# Editing a minibinder against a Streptomycetaceae PfkB family carbohydrate kinase

Target kinase sequence: MNTTAHEGGYDILVAGGAGVDTIVRVPELQVPPGDSLSVPPVRDYVAHTGNGVARGAHALGLATKFIDFLGDDVQGQQILAAYAADGLDFSHVVSPHGTPRGVNLVEAPGPPEAV

Starting binder sequence: MIIEVEELLERLEKGEYNEKLKKKFNGKEVDFLVIPKDLVEEEGDKFYIDIDELAKNDNIVIAR

Modelled complex:
């Protein structure tokens, strides 16, 4: 029981929706021409909707199996490490297209339109 | 009609739907599936689902 409960030991299968979001916090959404914008430290997060559902269900105590495609890349390893730390039952196939990624520019809370 | 879940996900991401899946998903891009255990058959390291059961099951969650 304790060592081989994967089959028959889950209530739902979540398939797809793992990825890594890069969130860049900017004071404004416009960069001056020919220049660069200094920002607070940029962070990558294990994210995407299936990730949220699978990790949420698991955290609430629902027996969850999660499967997806991941790249053989840094982002795939970040995901694997996060899911291992959560104890989430996750399996994957290597995708030649890489791990899904989002890049989000987020204005700091407040009024960035005053440029 | 039995299909491997990973192949199903790949087809749905490409918008390659058969007639029953078109009705179920209305041609939407699908990022992920939530499938009740009762609809899944596991063989080795692979998971399979009957498309006919998928198409008529209201408890399956999709994104997009």
């Amino acid at each position: 029981m304790n060592t081989t409960a994967h089959e028959g030991g889950y209530d739902i299968l979540v398939a797809g929706g793992a990825g890594v979001d890069t969130i860049v916090r900017v004071p404004e959404l416009q960069v001056p021409p020919g220049d660069s914008l200094s920002v607070p430290p940029v962070r990558d997060y294990v994210a995407h909707t299936g990730n949220g559902v699978a990790r949420g269900a698991h955290a609430l105590g629902l027996a969850t199996k999660f499967i997806d495609f991941l790249g053989d890349d840094v982002q795939g390893q970040q995901i694997l490490a996060a899911y291992a730390a959560d104890g989430l039952d996750f399996s994957h196939v290597v995708s030649p297209h890489g791990t899904p990624r989002g890049v989000n520019l987020v204005e700091a809370p407040g009024p960035p339109e005053a440029v | 009609m039995i299909i491997e879940v990973e192949e199903l996900l790949e087809r749905l991401e490409k918008g390659e739907y058969n007639e029953k899946l078109k009705k179920k998903f209305n041609g939407k891009e699908v990022d992920f599936l939530v499938i009740p255990k009762d609809l899944v058959e596991e063989e080795g390291d692979k998971f399979y689902i009957d498309i006919d059961e998928l198409a008529k099951n209201d408890n399956i969650v999709i994104a997009r």

All structures and binding effects here are computed rather than measured, and the predictions may be mistaken.

## Step 1

Problem: Are the binder edits V5M, in the first helix, and D31L, F32L and I35Y, in the second strand, likely to make it stickier toward the target?

Solution: No, likely less sticky. Neither the starting design nor this variant has a reliably modelled position on the target, so contacts cannot explain the difference. The starting design remains the baseline.

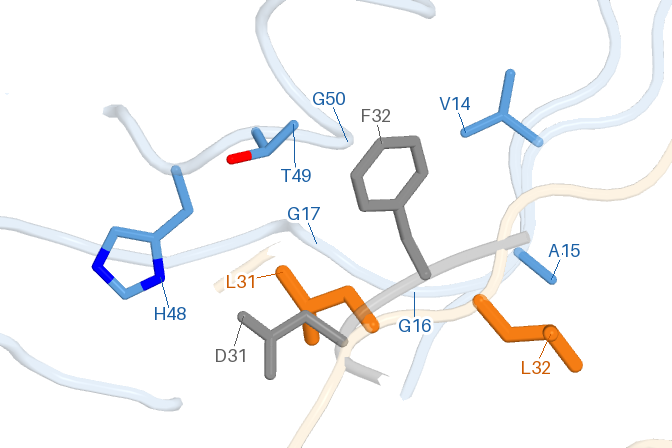
Binder edits F32L and D31L near target Val14 to Gly17 and His48 to Gly50, with old side chains gray, new ones orange and target residues blue. Here and below, any dashes link polar atoms that lie close in one sampled model; the text follows the consensus of the predictions, so the two can differ.

## Step 2

Problem: Is the variant with V5I in the first helix and K37Q in a loop a gain or a loss for binding?

Solution: A predicted loss. The edits enlarge a branched side chain and remove a positive charge, but the binder's placement is still uncertain and the cause is unclear. Neither edit is kept.

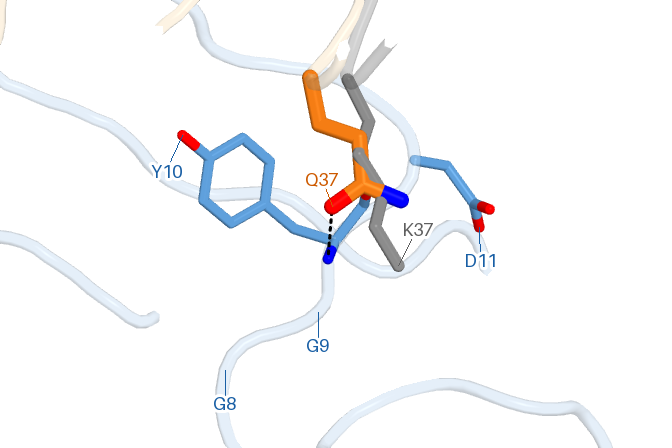
Binder edit K37Q with target Gly8, Gly9, Tyr10 and Asp11.

## Step 3

Problem: Are L12M, in the first helix, and the strand edits L33I, E42Q and V61I expected to enhance or reduce affinity?

Solution: They are expected to enhance it, and a defined interface now appears. Binder Ile33 forms a backbone-to-backbone hydrogen bond with target Ala15. Binder Met12 grazes that same alanine, binder Gln42 grazes target Tyr10, and binder Ile61 makes no lasting contact.

Isoleucine branches at its beta carbon and favors strands, so it may help position 33 pair with the target's strand. The edits arrive together, however, and none can take the credit alone. All four enter the baseline.

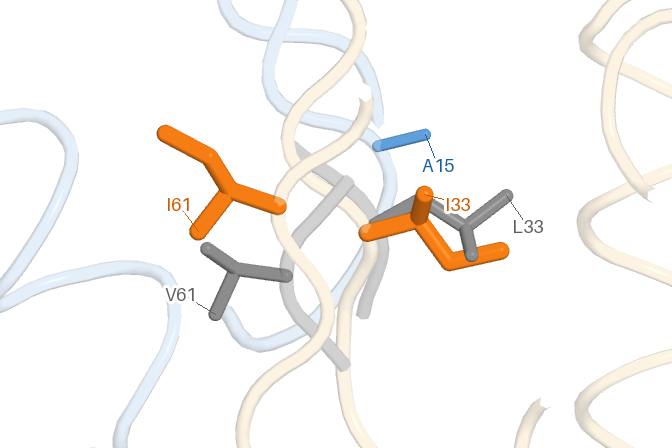
Binder edits L33I and V61I, shown with target Ala15.

## Step 4

Problem: Is the effect of the strand edits I35W and F47L on affinity enhancing, neutral or detrimental?

Solution: Strongly detrimental, as predicted, and the binder's placement becomes uncertain. In the baseline, binder Ile35 rests against target Leu13 and hydrogen-bonds to it through the backbone. Binder Phe47 contacts target Tyr10, Leu13, Lys65 and Ile67. Tryptophan may crowd the paired strands, while leucine may cover less of that patch than a flat ring does. The baseline stands.

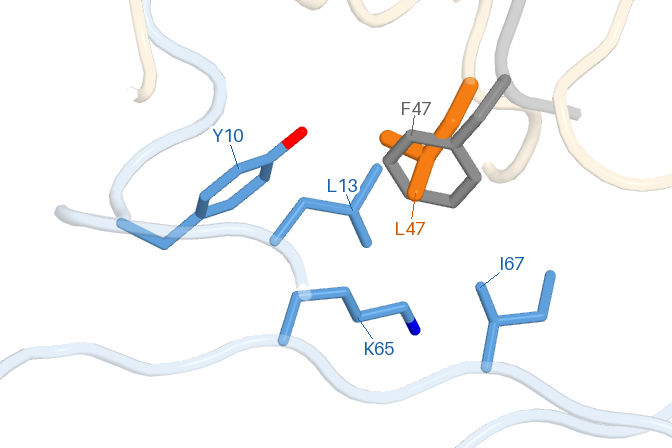
Binder edit F47L with target Tyr10, Leu13, Lys65 and Ile67.

## Step 5

Problem: Are E6A and E13D, both in the first helix, likely to make the binder stickier?

Solution: No, binding is likely about unchanged. Binder Glu6 lies against target Phe69 and Val93, which alanine only brushes. Binder Glu13 lightly touches target Phe69 and His97, whereas the shorter aspartate holds no regular contact. These contacts thin out at little apparent cost, suggesting that they are peripheral. The edits are not adopted.

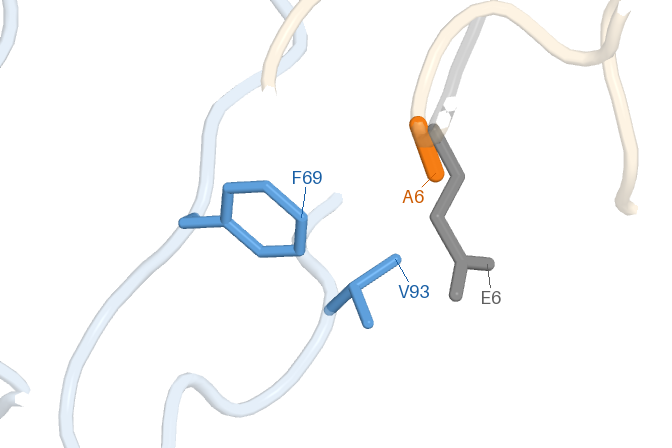
Binder edit E6A with target Phe69 and Val93.

## Step 6

Problem: Would you call V5T in the first helix, with I35V in the second strand, a gain or a loss for binding?

Solution: A large predicted loss, with no dependable binding arrangement left. Binder Val5 normally meets target Ile67, and threonine brings a hydroxyl to this oily contact. Valine at binder position 35 suits a strand but offers target Leu13 one carbon less. Either edit could weaken the hydrophobic fit, and both are dropped.

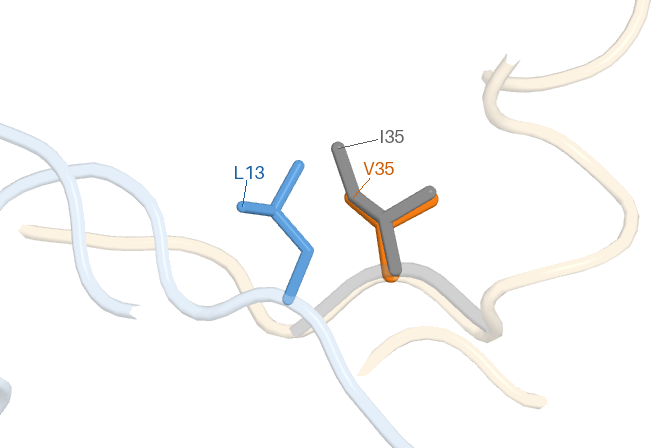
Binder edit I35V with target Leu13.

## Step 7

Problem: Are L9H in the first helix and V34F in the second strand expected to raise or lower affinity?

Solution: They are expected to lower it sharply, and the modelled interface becomes unreliable. Binder Leu9 nestles among target Ala15, Ile67, Asp68 and Phe69, a largely nonpolar site that may suit a polar histidine ring poorly. Binder Val34 sits against target Ile12 and Val14, where phenylalanine may be too bulky. The baseline is unchanged.

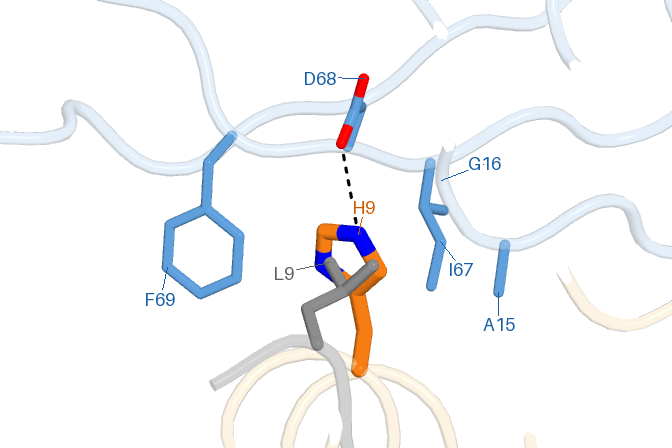
Binder edit L9H with target Ala15, Gly16, Ile67, Asp68 and Phe69.

## Step 8

Problem: How would you classify E10F in the first helix plus I35W in the second strand: enhancing, neutral or detrimental?

Solution: Predicted to be detrimental. Binder Glu10 leans on target Phe69, so a phenylalanine could in principle add contact between rings, yet the variant has no trustworthy placement. As in step 4, tryptophan replaces binder Ile35 beside target Leu13. That makes it a suspect, although it is not tested alone. Both edits are set aside.

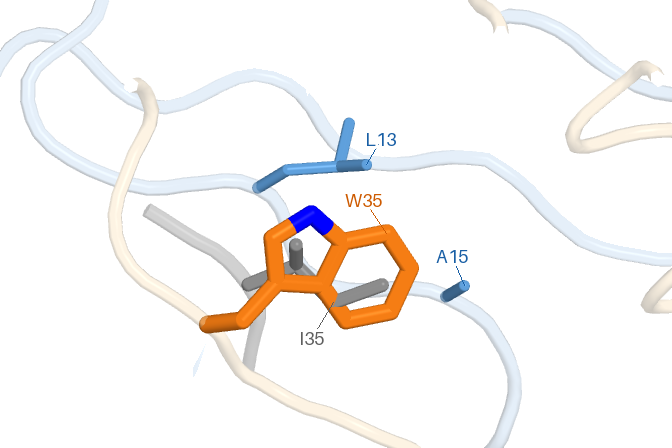
Binder edit I35W with target Leu13 and Ala15.

## Step 9

Problem: Is M12E in the first helix, together with D31R, F32L and V34S in the second strand, likely to make the binder stickier?

Solution: No, likely far less sticky, and its position is no longer well defined. In the baseline, binder Asp31 shares a backbone hydrogen bond with target Gly17, and binder Phe32 covers target Gly16, Thr49, Gly50 and Val53.

The edits reverse the charge at 31, remove the ring at 32, put polar serine where binder Val34 meets target Ile12 and Val14, and add a charge where binder Met12 skims target Ala15. Lost hydrophobic contact is a plausible cause. None is carried forward.

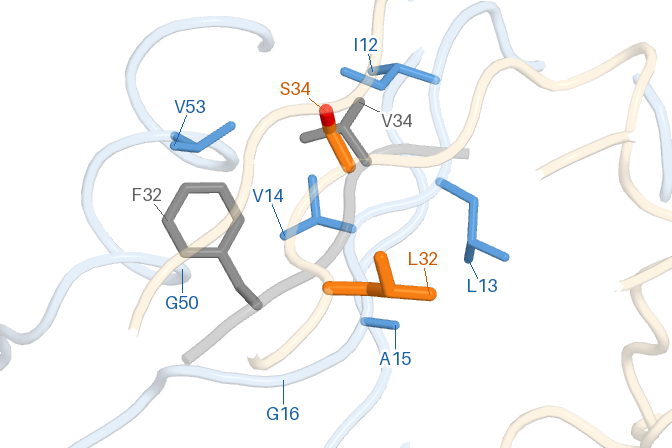
Binder edits F32L and V34S with target Ile12 to Gly16, Gly50 and Val53.

## Step 10

Problem: Does the variant with L9K in the first helix and V34Y in the second strand look like a gain or a loss?

Solution: A heavy predicted loss, leaving the docking uncertain. Lysine brings a charge to binder Leu9's site beside target Ala15, Ile67 and Phe69, and nearby target Asp68 does not appear to compensate. Tyrosine, like phenylalanine before it, may overfill binder Val34's space against target Ile12 and Val14. The baseline stays.

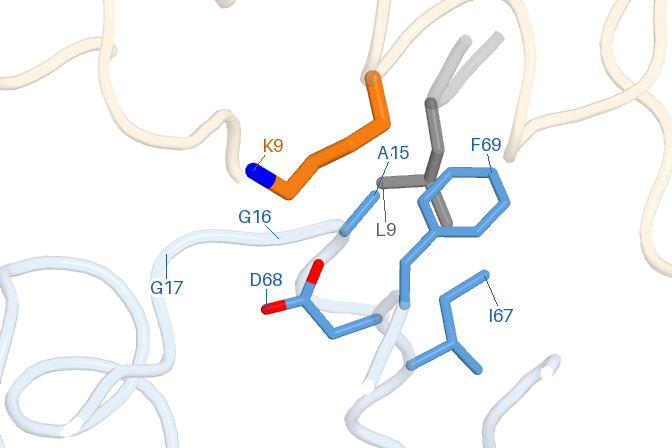
Binder edit L9K with target Ala15 to Gly17 and Ile67 to Phe69.

## Step 11

Problem: Are the helix edits V5M and E6I, with the strand edits I35Y and Q42I, expected to enhance or reduce affinity?

Solution: They are expected to reduce it, and no clear binding mode survives. The baseline sets binder Val5 against target Ile67, Glu6 against target Phe69 and Val93, and Ile35 against target Leu13, while its Gln42 just reaches target Tyr10. Larger or oilier side chains might seem suited to these partners, but shape may matter more than added hydrophobic surface. All four edits are discarded.

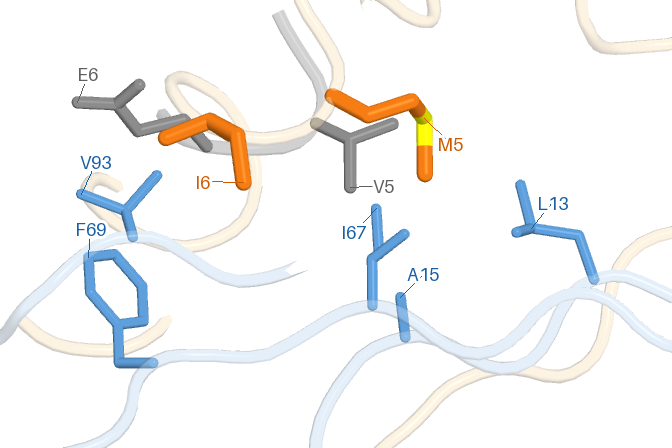
Binder edits E6I and V5M with target Leu13, Ala15, Ile67, Phe69 and Val93.

## Step 12

Problem: Are F32L and V34T, both in the second strand, enhancing, neutral or detrimental for affinity?

Solution: Detrimental in the prediction, which no longer places the binder securely. Leucine lacks the broad face that binder Phe32 lays over target Gly16, Thr49, Gly50 and Val53. Threonine keeps binder Val34's shape but offers a hydroxyl to nonpolar target Ile12 and Val14. Either mismatch could be responsible, and the baseline holds.

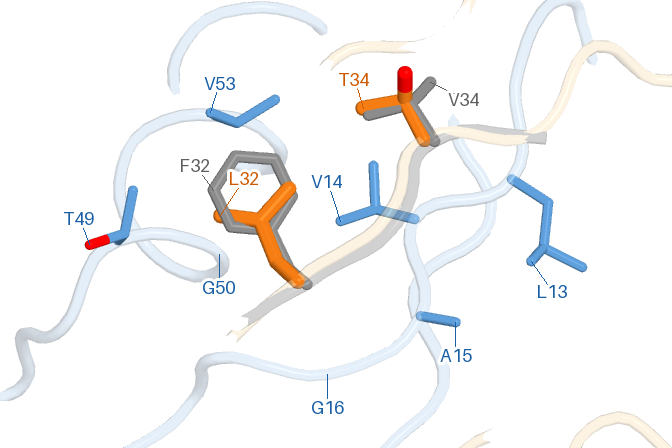
Binder edits F32L and V34T with target Leu13 to Gly16, Thr49, Gly50 and Val53.

## Step 13

Problem: Are L9R and E10Y in the first helix, with the strand edits F32Y and F47W, likely to make the binder stickier?

Solution: No, likely less sticky, with the interface in doubt. Arginine puts a charge in binder Leu9's mostly oily site, and tyrosine replaces binder Glu10 beside target Phe69. Binder Phe32, by target Val53, gains a hydroxyl, and binder Phe47, by target Leu13 and Ile67, becomes a larger ring system. The arginine alone could explain the result, so the aromatic swaps are hard to judge. None is kept.

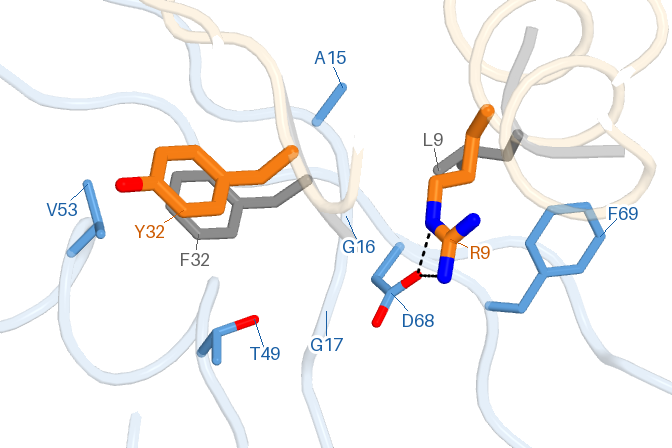
Binder edits F32Y and L9R with target Ala15 to Gly17, Thr49, Val53, Asp68 and Phe69.

## Step 14

Problem: In your view, do L9F and E10R, neighbors in the first helix, amount to a gain or a loss?

Solution: Seemingly a large loss, with the modelled placement unsettled. Phenylalanine preserves binder Leu9's hydrophobic character but may not fit among target Ala15, Ile67, Asp68 and Phe69. Replacing binder Glu10 also reverses a charge beside target Phe69, so the ring cannot be singled out. The baseline is retained.

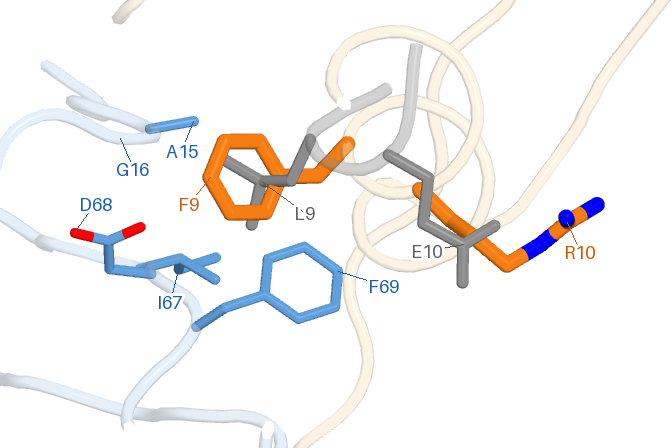
Binder edits L9F and E10R with target Ala15, Gly16, Ile67, Asp68 and Phe69.

## Step 15

Problem: Are the strand edits I35K and F47I expected to enhance or reduce affinity?

Solution: They are expected to reduce it greatly, and the binder cannot be positioned with assurance. Binder Ile35 and Phe47 both lean on target Leu13. Lysine brings a charge next to it, while isoleucine probably cannot match the ring's reach across to target Tyr10, Lys65 and Ile67. Neither edit goes forward.

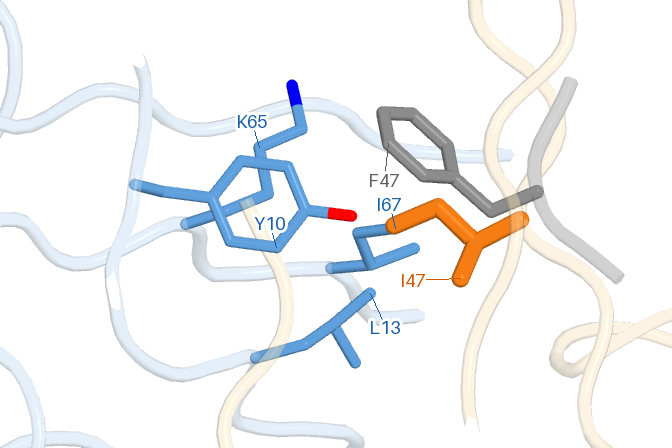
Binder edit F47I, with the variant overlaid on the earlier design's pose, beside target Tyr10, Leu13, Lys65 and Ile67.

## Step 16

Problem: How would you classify I60V in a loop plus A63G in the fifth strand: enhancing, neutral or detrimental?

Solution: Predicted to be strongly enhancing. Neither position has a persistent target contact before or after. Elsewhere, the backbone of binder Arg64 gains a hydrogen bond to target Thr49, while binder Phe32 loses contact with target Gly16. The smaller side chains, including a flexible glycine, may let the binder's tail settle against the target, though this is an inference. Both edits join the baseline.

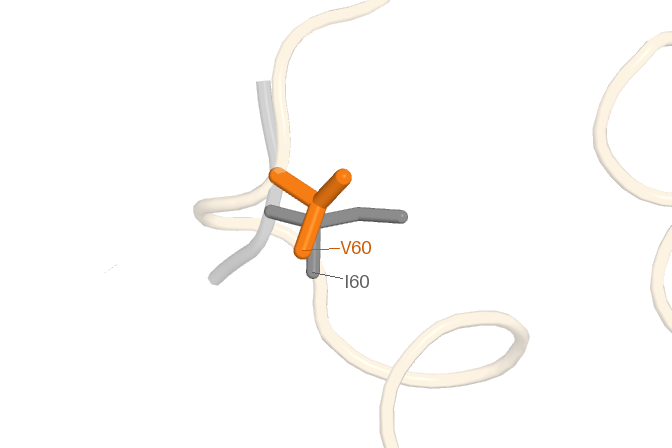
Binder edit I60V, with no target residue near enough to draw.

## Step 17

Problem: Are D31W and I35L, both in the second strand, likely to make the binder stickier?

Solution: No, likely much less sticky. Binder Trp31 and Leu35 keep the backbone hydrogen bonds to target Gly17 and Leu13, respectively. Leu35 still lies against target Leu13 and also reaches target Ala15, and binder Phe32 regains target Gly16.

However, binder Val5 loses target Leu13, binder Val34 loses target Val14, and binder Lys37 loses a hydrogen bond to the backbone of target Gly8. The edits may shift the fit enough to outweigh the new contacts. The baseline from step 16 stays.

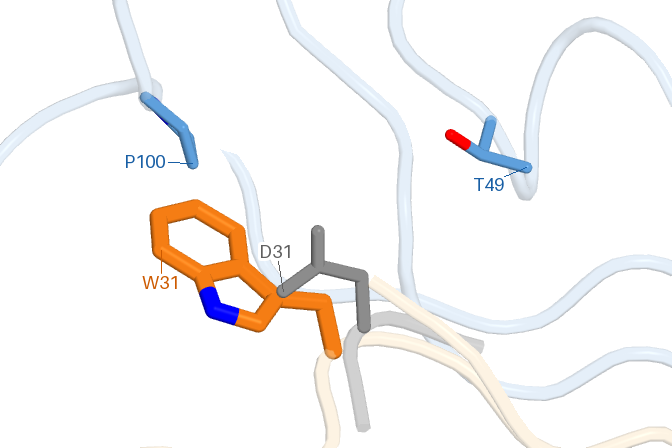
Binder edit D31W with target Thr49 and Pro100.

## Step 18

Problem: Is the variant with Y17L in a loop and K24R in the second helix a gain or a loss for binding?

Solution: A predicted gain. Neither position stays in touch with the target in either design, so contacts do not explain it. An effect on the binder's own fold is possible. Both edits are kept.

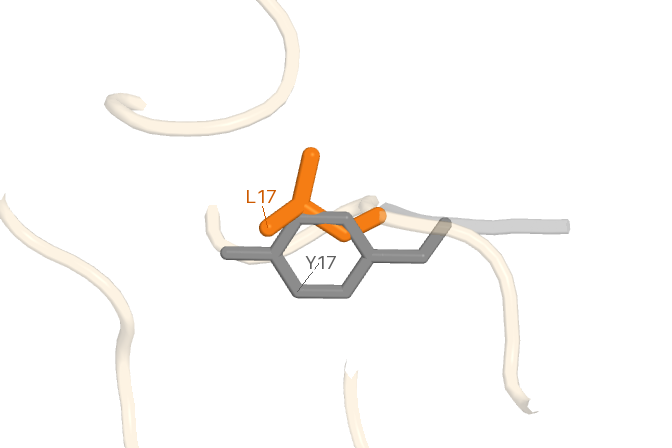
Binder edit Y17L, with no target residue within drawing range.

## The resulting design

The best design overall comes from step 18 and carries L12M, Y17L, K24R, L33I, E42Q, I60V, V61I and A63G. It is predicted to bind far better than the start, with a confidently modelled interface.

Final binder sequence: MIIEVEELLERMEKGELNEKLKKRFNGKEVDFIVIPKDLVEQEGDKFYIDIDELAKNDNVIIGR

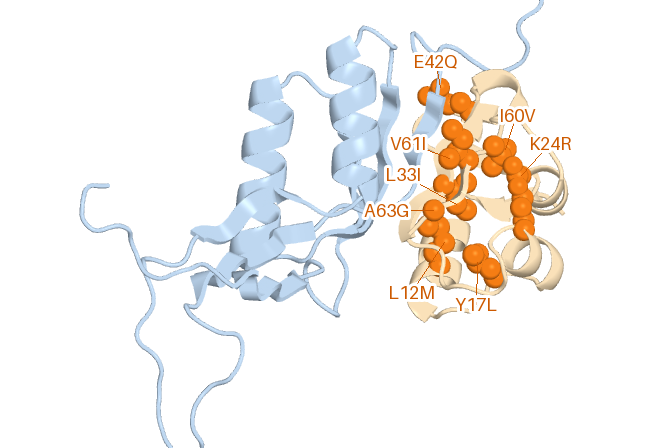
The whole final complex, with the target pale blue, the binder pale orange and side chains that differ from the start as orange spheres.

## What this target wants from a binder

The predictions favor a binder that pairs with the target's backbone. Binder Asp31, Ile33, Ile35 and Lys37 form backbone hydrogen bonds with target Gly17, Ala15, Leu13 and Asp11, respectively, and binder Arg64's backbone adds one to target Thr49. Beta-branched hydrophobic residues suit the middle of this strand: Ile33, Val34 against target Ile12 and Val14, and Ile35 against target Leu13.

Around the strand, the predictions favor phenylalanine at binder position 32, over target Thr49, Gly50 and Val53, and at 47, over target Tyr10, Leu13, Lys65 and Ile67. Aliphatic binder Val5, Leu9 and Val40 cover the patch formed by target Leu13, Ala15, Ile67 and Phe69. Binder Glu6 and Glu10 line its edge, and position 6 appears to tolerate alanine.

The predictions disfavor variants with charged, polar or bulky replacements at binder positions 9, 34 and 35, or without the rings at 32 and 47. Even conservative swaps at 5 and 35 appear in designs that fare worse. Because every edit comes in a group, these preferences remain inferences. The favored approach is to preserve the close-fitting hydrophobic contacts and explore positions outside them, such as 17, 24, 60 and 63.